Replacements in an antibody Fv against pyrimidine/purine nucleoside phosphorylase

The target, pyrimidine/purine nucleoside phosphorylase: MSQFENVTIIKKANVYYDGKVTSRSILFQDGSKKTLGILMPGQYDFGTDEKEIMEILDGELLVKLPGQEVWSEIKGGQSFEVPAKSRFQMDVKKISDYCCSYIQNS

The starting Fv, heavy and light variable domains: VH: QVQLKQSGPGLVAPSQSLSITCTVSGFSLTDYVVSWVRQPPGKGLEWLGVIFVDGDTYYNSALKSRLTISKDNSKSQVFLKMNSLQSEDTARYYCASDSGSTFAMDYWGQGTSVTVSA VL: DVLMTQSPLSLPVSLGDQASISCRSSQSLLSHGGDYKLEWYLQKPGQSPKLLIYKASKRASGVPNRFSGSGSGTDFTLKISRVEAEDLGVYYCFQDRVIPPTFGGGTKLEIK

Structure prediction before any mutation:
Amino acid sequence: MSQFENVTIIKKANVYYDGKVTSRSILFQDGSKKTLGILMPGQYDFGTDEKEIMEILDGELLVKLPGQEVWSEIKGGQSFEVPAKSRFQMDVKKISDYCCSYIQNS
Amino acid sequence: QVQLKQSGPGLVAPSQSLSITCTVSGFSLTDYVVSWVRQPPGKGLEWLGVIFVDGDTYYNSALKSRLTISKDNSKSQVFLKMNSLQSEDTARYYCASDSGSTFAMDYWGQGTSVTVSA
Amino acid sequence: DVLMTQSPLSLPVSLGDQASISCRSSQSLLSHGGDYKLEWYLQKPGQSPKLLIYKASKRASGVPNRFSGSGSGTDFTLKISRVEAEDLGVYYCFQDRVIPPTFGGGTKLEIK
């Protein structure tokens, strides 16, 4: 069972797509950030500033990554990366539980 | 040190094509995104399109049939081509890039004034 | 496309006044990671636009701290705590949450 210890949790949720996507921000002592959230079934488009690692803890979705013509299937226990300064799309098939890590490449 | 330097013609006949080159120095096009923006005389800013680091392009919905953005990473050049110009396309055309830590347009070229003669 | 509505269209002020410019979007600008994809630009007469604020509230490099951005969802504000002569120009808000990115119509800051 994975867990975070000694973190700051921002109480107010981030709400996207009229509640179909949600997250809460988790701030680590080293200054890094992650978000924990839920994706309801539906289709979503997001942009990135930093490189992101999307870990799907449970669920099922298709993702279209930058520069690719095809959609990839992602299930619970799998992850995918999205490059910095890019866009990606998700077609969520089942309620999905996710953790997103924001990777600073300074 | 970051500079975007623009070149291209200032006067274009109706129905002809516009080509503008944006030459970037101080960073690499493999790491930074370049956008194009225009401003008709006395009017506001209008976003035209963008080319991402991986070469993906996106365009203004109303203009996409007439626009092509491309780049040459080895020459540090980004190209805007616009076909079938009309008088409404008279404007100052800018290229702009992000600063590496944000997607916002932080660095701007000097602009290229384009007049489409009636 | 996302419509960006600025108000006022023109804002006459005296030097030293506080100025406030509003920007409203036709849909939420909240993006993945909890940031609002809203920027403010200043275009001084005869110059290229200059980035002032990104992610709704963060000042770009070299921008004086008298400039501040705030807001969430669809409602955003740019404030200048004490207007200086060099602040003259047209202010544009810009969203890059939804493709195509779109500008607001501009707010002209004028010194009385």

The site is mostly strand, with a few loop residues. The heavy chain faces target Lys85, Ser86 and Arg87 and the loop at Pro66 and Gly67. Light CDR-L1 lies against target Tyr16, Phe46, Glu52 and Tyr102, while light Lys37 and Lys55 form salt bridges with target Asp49. Numbering runs sequentially along each chain, without an antibody scheme.

Every structure and every verdict on binding here comes from computation, and none from experiment. Each variant is built on and compared with the reference, the best design so far, which at first is the starting Fv.

1. What does heavy D56L do in CDR-H2, where the aspartate hydrogen-bonds to the backbone of target Gly67? Predicted binding is weaker, and the reference stays. Leucine finds no lasting partner, and some CDR-L1 contacts shift as well. A hydrocarbon side chain cannot accept a hydrogen bond, so the likely cost is a polar link lost with no packing in return.

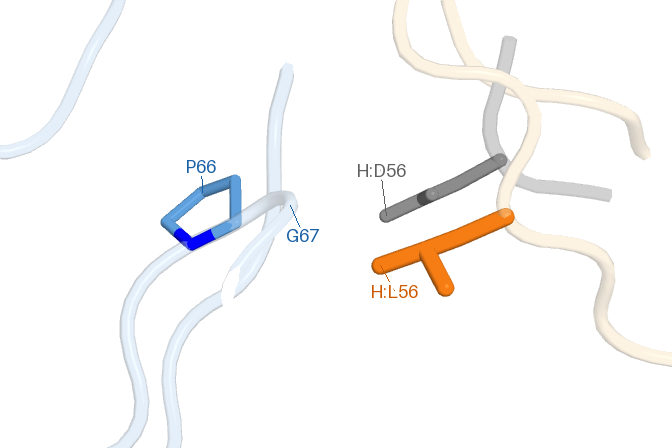
Heavy D56L near target Pro66 and Gly67, with the old side chain gray, the new one orange and target residues blue. Dashes in these pictures mark polar contacts in a single prediction; only those that persist from model to model count as bonds in the text.

2. How does heavy F103Y + light G33H fare? Heavy Phe103, in CDR-H3, only grazes target Asp49, while light Gly33, in CDR-L1, makes backbone hydrogen bonds to target Tyr16, Lys33 and Tyr102. The pair has weaker predicted binding and is dropped. The tyrosine rests against target Asp49 and Lys85. The histidine keeps the bond to Lys33, bonds to Glu52 and lies against Thr48, Asp49 and Tyr102, but the backbone bonds to Tyr16 and Tyr102 go. Neighboring light His32 also leaves target Phe88, Tyr98 and Cys100. The loop may be disturbed, though this variant alone cannot divide the blame.

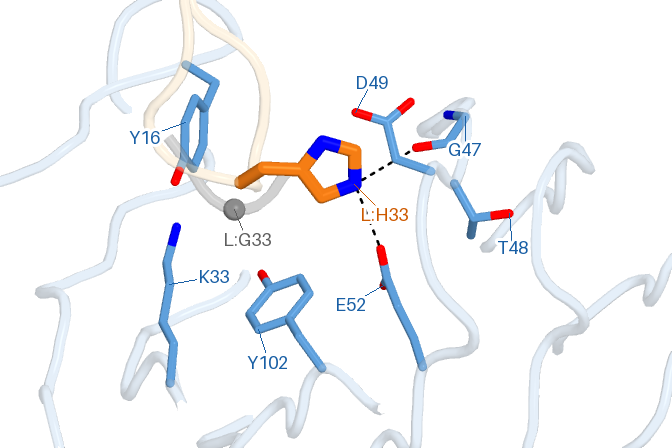
Light G33H with target Tyr16, Lys33, Thr48, Asp49, Glu52 and Tyr102.

3. What about light G33W alone, at the glycine whose backbone bonds to target Tyr16, Lys33 and Tyr102? Predicted binding is far weaker, so the reference stands. The complex cannot be modelled reliably, which leaves no new contacts to read. Glycine lets a backbone come very close to a surface, and there is probably no room here for an indole ring.

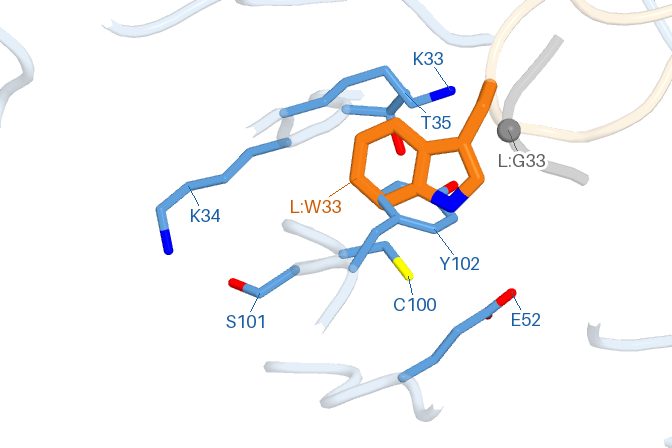
Light G33W laid onto the reference pose, near target Lys33, Glu52, Cys100 and Tyr102.

4. Light Ser31, in the same loop, only brushes target Tyr16, Phe46 and Gly47, so what follows from light S31F? The result is weaker predicted binding, and the serine stays. Phenylalanine lies against target Gly47, Thr48 and Asp49, and its backbone bonds to Tyr16. Elsewhere heavy Thr102 gains a bond to target Asp49, but heavy Asp56 and light Arg97 lose theirs to the backbones of target Gly67 and Asp45. The ring may win its contacts by nudging the whole Fv out of place.

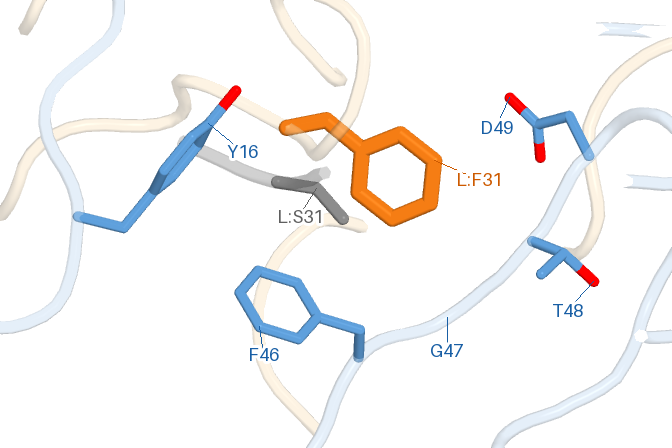
Light S31F with target Tyr16, Phe46, Gly47, Thr48 and Asp49.

5. What happens with light G34Y, where the glycine backbone hydrogen-bonds to target Tyr16? This variant is far weaker in predicted binding and is discarded. No trustworthy arrangement of the complex emerges. As at light position 33, the loop probably needs either the small size of glycine or the backbone angles it permits.

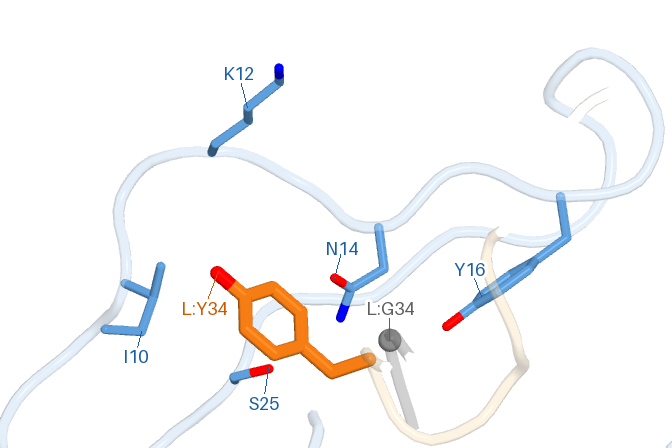
Light G34Y with target Ile10, Lys12, Asn14, Tyr16 and Ser25.

6. What does heavy F103Y do by itself, replacing the ring that grazes target Asp49? Predicted binding is stronger, and this variant becomes the reference. Tyrosine lies against target Asp49 and Lys85, and heavy Asp54 gains a bond to the backbone of target Gly67, although light His32 leaves target Phe88 and Tyr98. A ring with a polar tip plausibly suits these charged neighbors better than a bare one. The comparison also points to light G33H as the liability in variant 2.

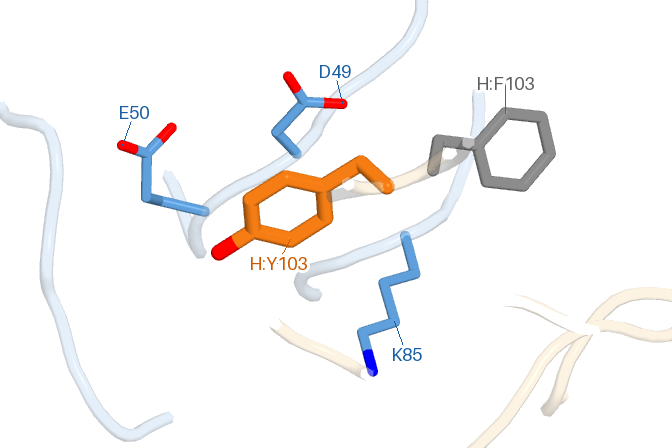
Heavy F103Y with target Asp49, Glu50 and Lys85.

7. Where does heavy Y32D + D54S lead? Tyr32, in CDR-H1, makes only glancing contact with target Lys85, and Asp54, in CDR-H2, rests on target Pro66 and bonds to the Gly67 backbone. Predicted binding comes out stronger, and both replacements join the reference. Asp32 forms a salt bridge with Lys85, while Ser54 keeps the Pro66 contact but gives up the hydrogen bond. Heavy Asp98 gains a backbone bond to Lys85 as heavy Asp31 loses one. The new charge pair is an attractive explanation, but neither replacement is tested alone.

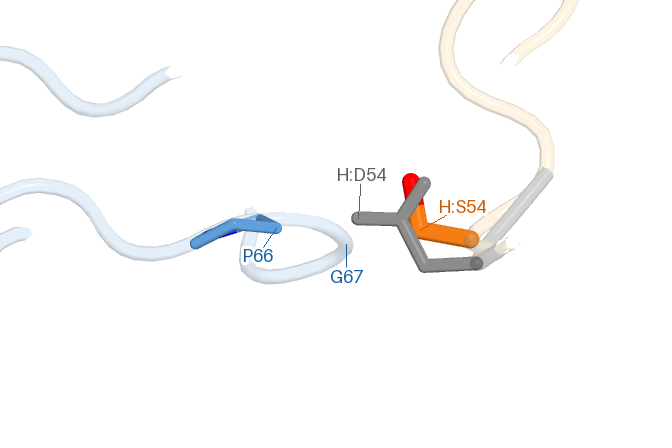
Heavy D54S with target Pro66 and Gly67.

8. Heavy Phe52, in CDR-H2, lies along target Lys85, Ser86 and Arg87, so how does heavy F52W compare? It gives weaker predicted binding, and phenylalanine is retained. Tryptophan still meets Ser86 and Arg87 but loses Lys85. The larger ring gains no new partner and perhaps fits this stretch of strand less snugly.

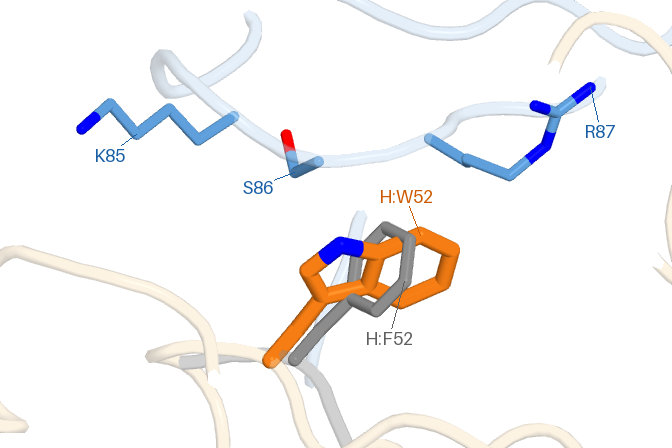
Heavy F52W with target Lys85, Ser86 and Arg87.

9. What comes of heavy S54L, at the serine resting on target Pro66? Predicted binding is about the same, so the reference keeps serine. Leucine touches both Pro66 and Gly67. The position seems to tolerate a larger, nonpolar side chain without rewarding it.

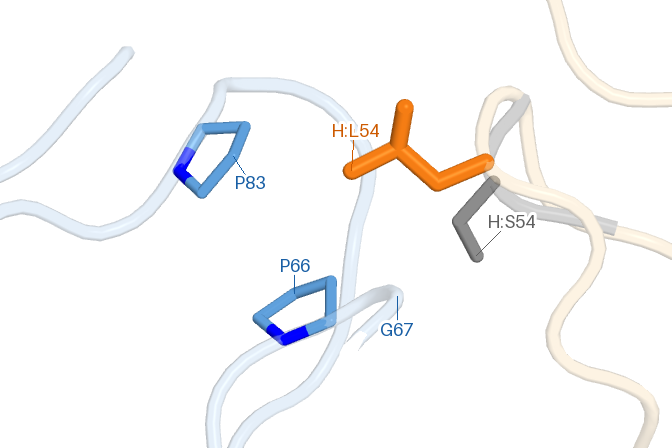
Heavy S54L with target Pro66, Gly67 and Pro83.

10. What is the effect of heavy S101E + light I99E? Heavy Ser101, in CDR-H3, has no persistent target contact, and light Ile99, in CDR-L3, leans on target Arg87. Together they make predicted binding weaker, and neither is kept. Light Glu99 stays against Arg87 and adds a salt bridge, while heavy Glu101 finds no partner. The backbone bond to target Tyr102 passes from light Gly33 to His32. These contacts do not explain the loss. Either glutamate might pay more for shedding water than it recovers.

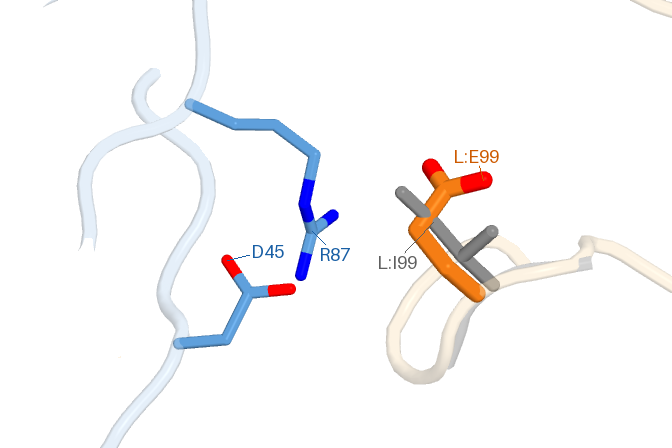
Light I99E with target Asp45 and Arg87.

11. What does heavy V53P do at a CDR-H2 valine that has no regular contact with the target? Predicted binding is stronger, making this the new reference. Proline settles against target Lys85. Its ring offers a nonpolar surface for the lysine's hydrocarbon stem, and it may also hold the loop in a suitable shape.

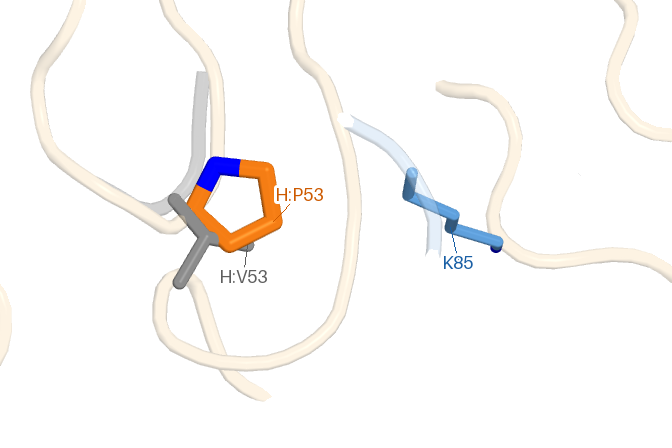
Heavy V53P with target Lys85.

12. How does heavy Y103F + light A56G turn out? Heavy Tyr103 lies against target Asp49 and Lys85, while light Ala56, in CDR-L2, stays clear of the target. With weaker predicted binding, the pair is set aside. Neither new residue holds a contact, and CDR-H3 rearranges. Heavy Gly100, Ser101 and Thr102 gain hydrogen bonds, but heavy Asp98 loses its packing and backbone bond with target Lys85. The missing hydroxyl is the likely cause, in keeping with variant 6, though the glycine may contribute.

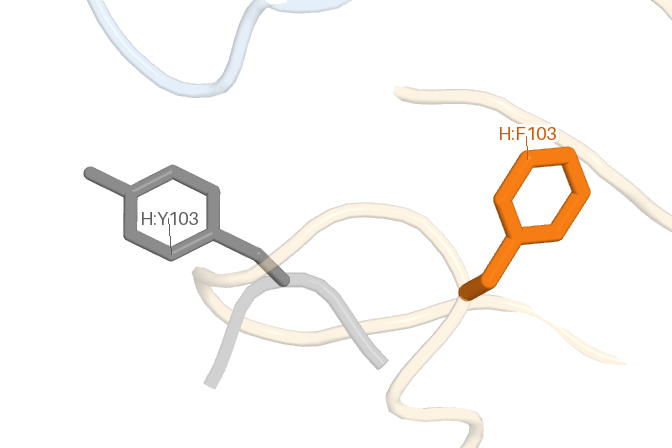
Heavy Y103F, with the old binder laid onto the new pose and no target residue close enough to draw.

13. What about heavy V33I, at the CDR-H1 valine that presses on target Lys85? Predicted binding is essentially unchanged, and valine stays. Isoleucine makes the same contact, and farther off light Gly33 regains a backbone bond to target Tyr16. Either branched side chain appears to cover the lysine adequately.

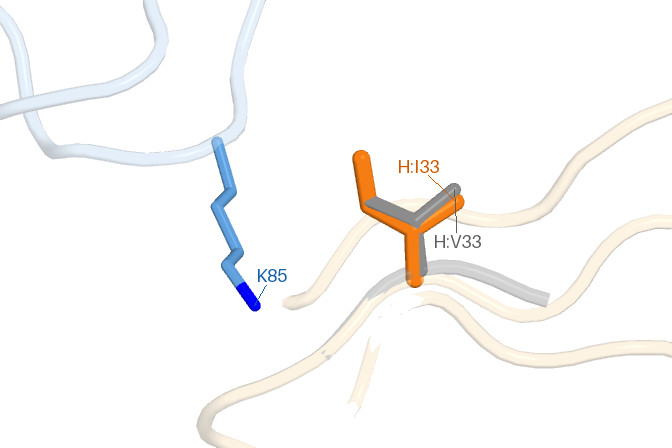
Heavy V33I with target Lys85.

14. What follows from heavy P53D + D98A? Pro53 rests on target Lys85, and Asp98, in CDR-H3, holds that lysine through a salt bridge, packing and a backbone bond. Predicted binding is weaker, so both stay as they were. Ala98 keeps only the backbone bond, and Asp53 just skims Lys85 and Ser86 without forming a bridge. An acid near the lysine apparently cannot stand in for the lost contacts, although the separate costs are unknown.

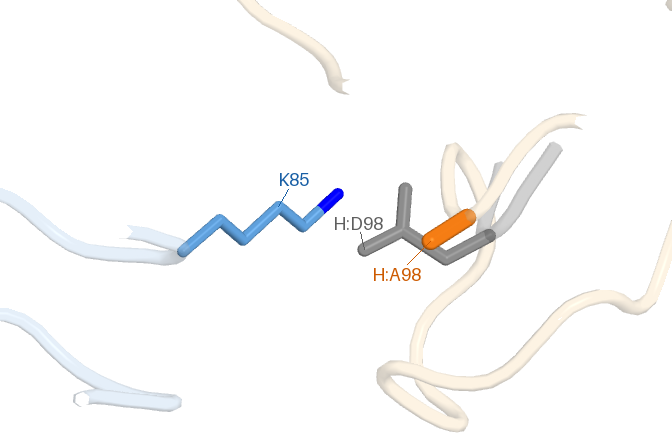
Heavy D98A with target Lys85.

15. What does heavy D32G + F52W do, given that Asp32 forms a salt bridge with target Lys85 and Phe52 lies along Lys85, Ser86 and Arg87? The variant shows weaker predicted binding and is not adopted. Glycine loses the bridge, and heavy Asp56 comes off target Pro66. Tryptophan keeps the phenylalanine's partners this time, so losing Lys85 is not an inevitable result of the bigger ring. The missing charge pair probably matters, but F52W alone already lowers predicted binding in variant 8, so both may contribute.

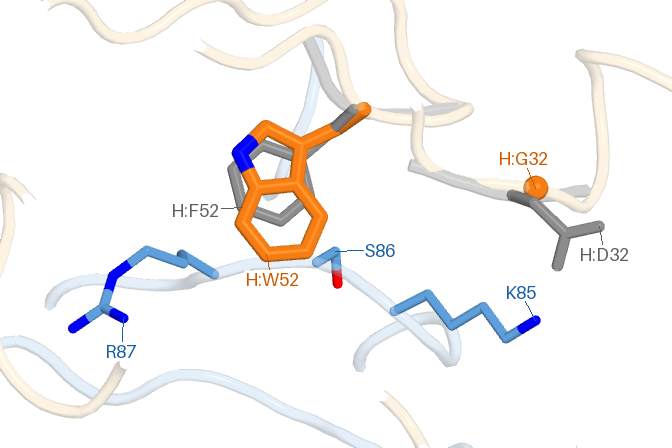
Heavy F52W and D32G with target Lys85, Ser86 and Arg87.

The best design overall is variant 11, which carries heavy Y32D + V53P + D54S + F103Y and an unchanged light chain. Its predicted binding is far stronger than that of the starting Fv, and its interface is modelled with confidence.

Its sequence: VH: QVQLKQSGPGLVAPSQSLSITCTVSGFSLTDDVVSWVRQPPGKGLEWLGVIFPSGDTYYNSALKSRLTISKDNSKSQVFLKMNSLQSEDTARYYCASDSGSTYAMDYWGQGTSVTVSA VL: DVLMTQSPLSLPVSLGDQASISCRSSQSLLSHGGDYKLEWYLQKPGQSPKLLIYKASKRASGVPNRFSGSGSGTDFTLKISRVEAEDLGVYYCFQDRVIPPTFGGGTKLEIK

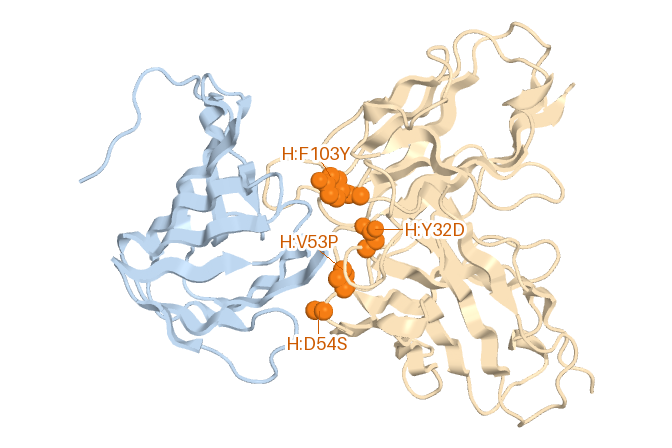
The final complex, with the target pale blue, the binder pale orange and the side chains that differ from the start as orange spheres.

What does this target want from a binder? The predictions favor surrounding target Lys85, with acids at heavy 32 and 98 for its charge and compact nonpolar residues for its stem: valine or isoleucine at heavy 33 and proline at heavy 53. They favor tyrosine at heavy 103, against target Asp49 and Lys85, phenylalanine at heavy 52, and aspartate at heavy 56 for the backbone of target Gly67. Heavy 54 takes serine or leucine about equally well.

On the light chain, the favored design keeps serine at 31 and glycines at 33 and 34. It also retains contacts that no variant replaces: light His32 with target Phe46 and Glu52, light Lys37 and Lys55 with target Asp49, and light Arg97 with target Asp45, Phe46 and Arg87. The predictions argue most strongly against large rings in place of the CDR-L1 glycines. They also discourage enlarging light 31 or heavy 52, stripping the acids around target Lys85, and assuming that an added contact or salt bridge must be a gain.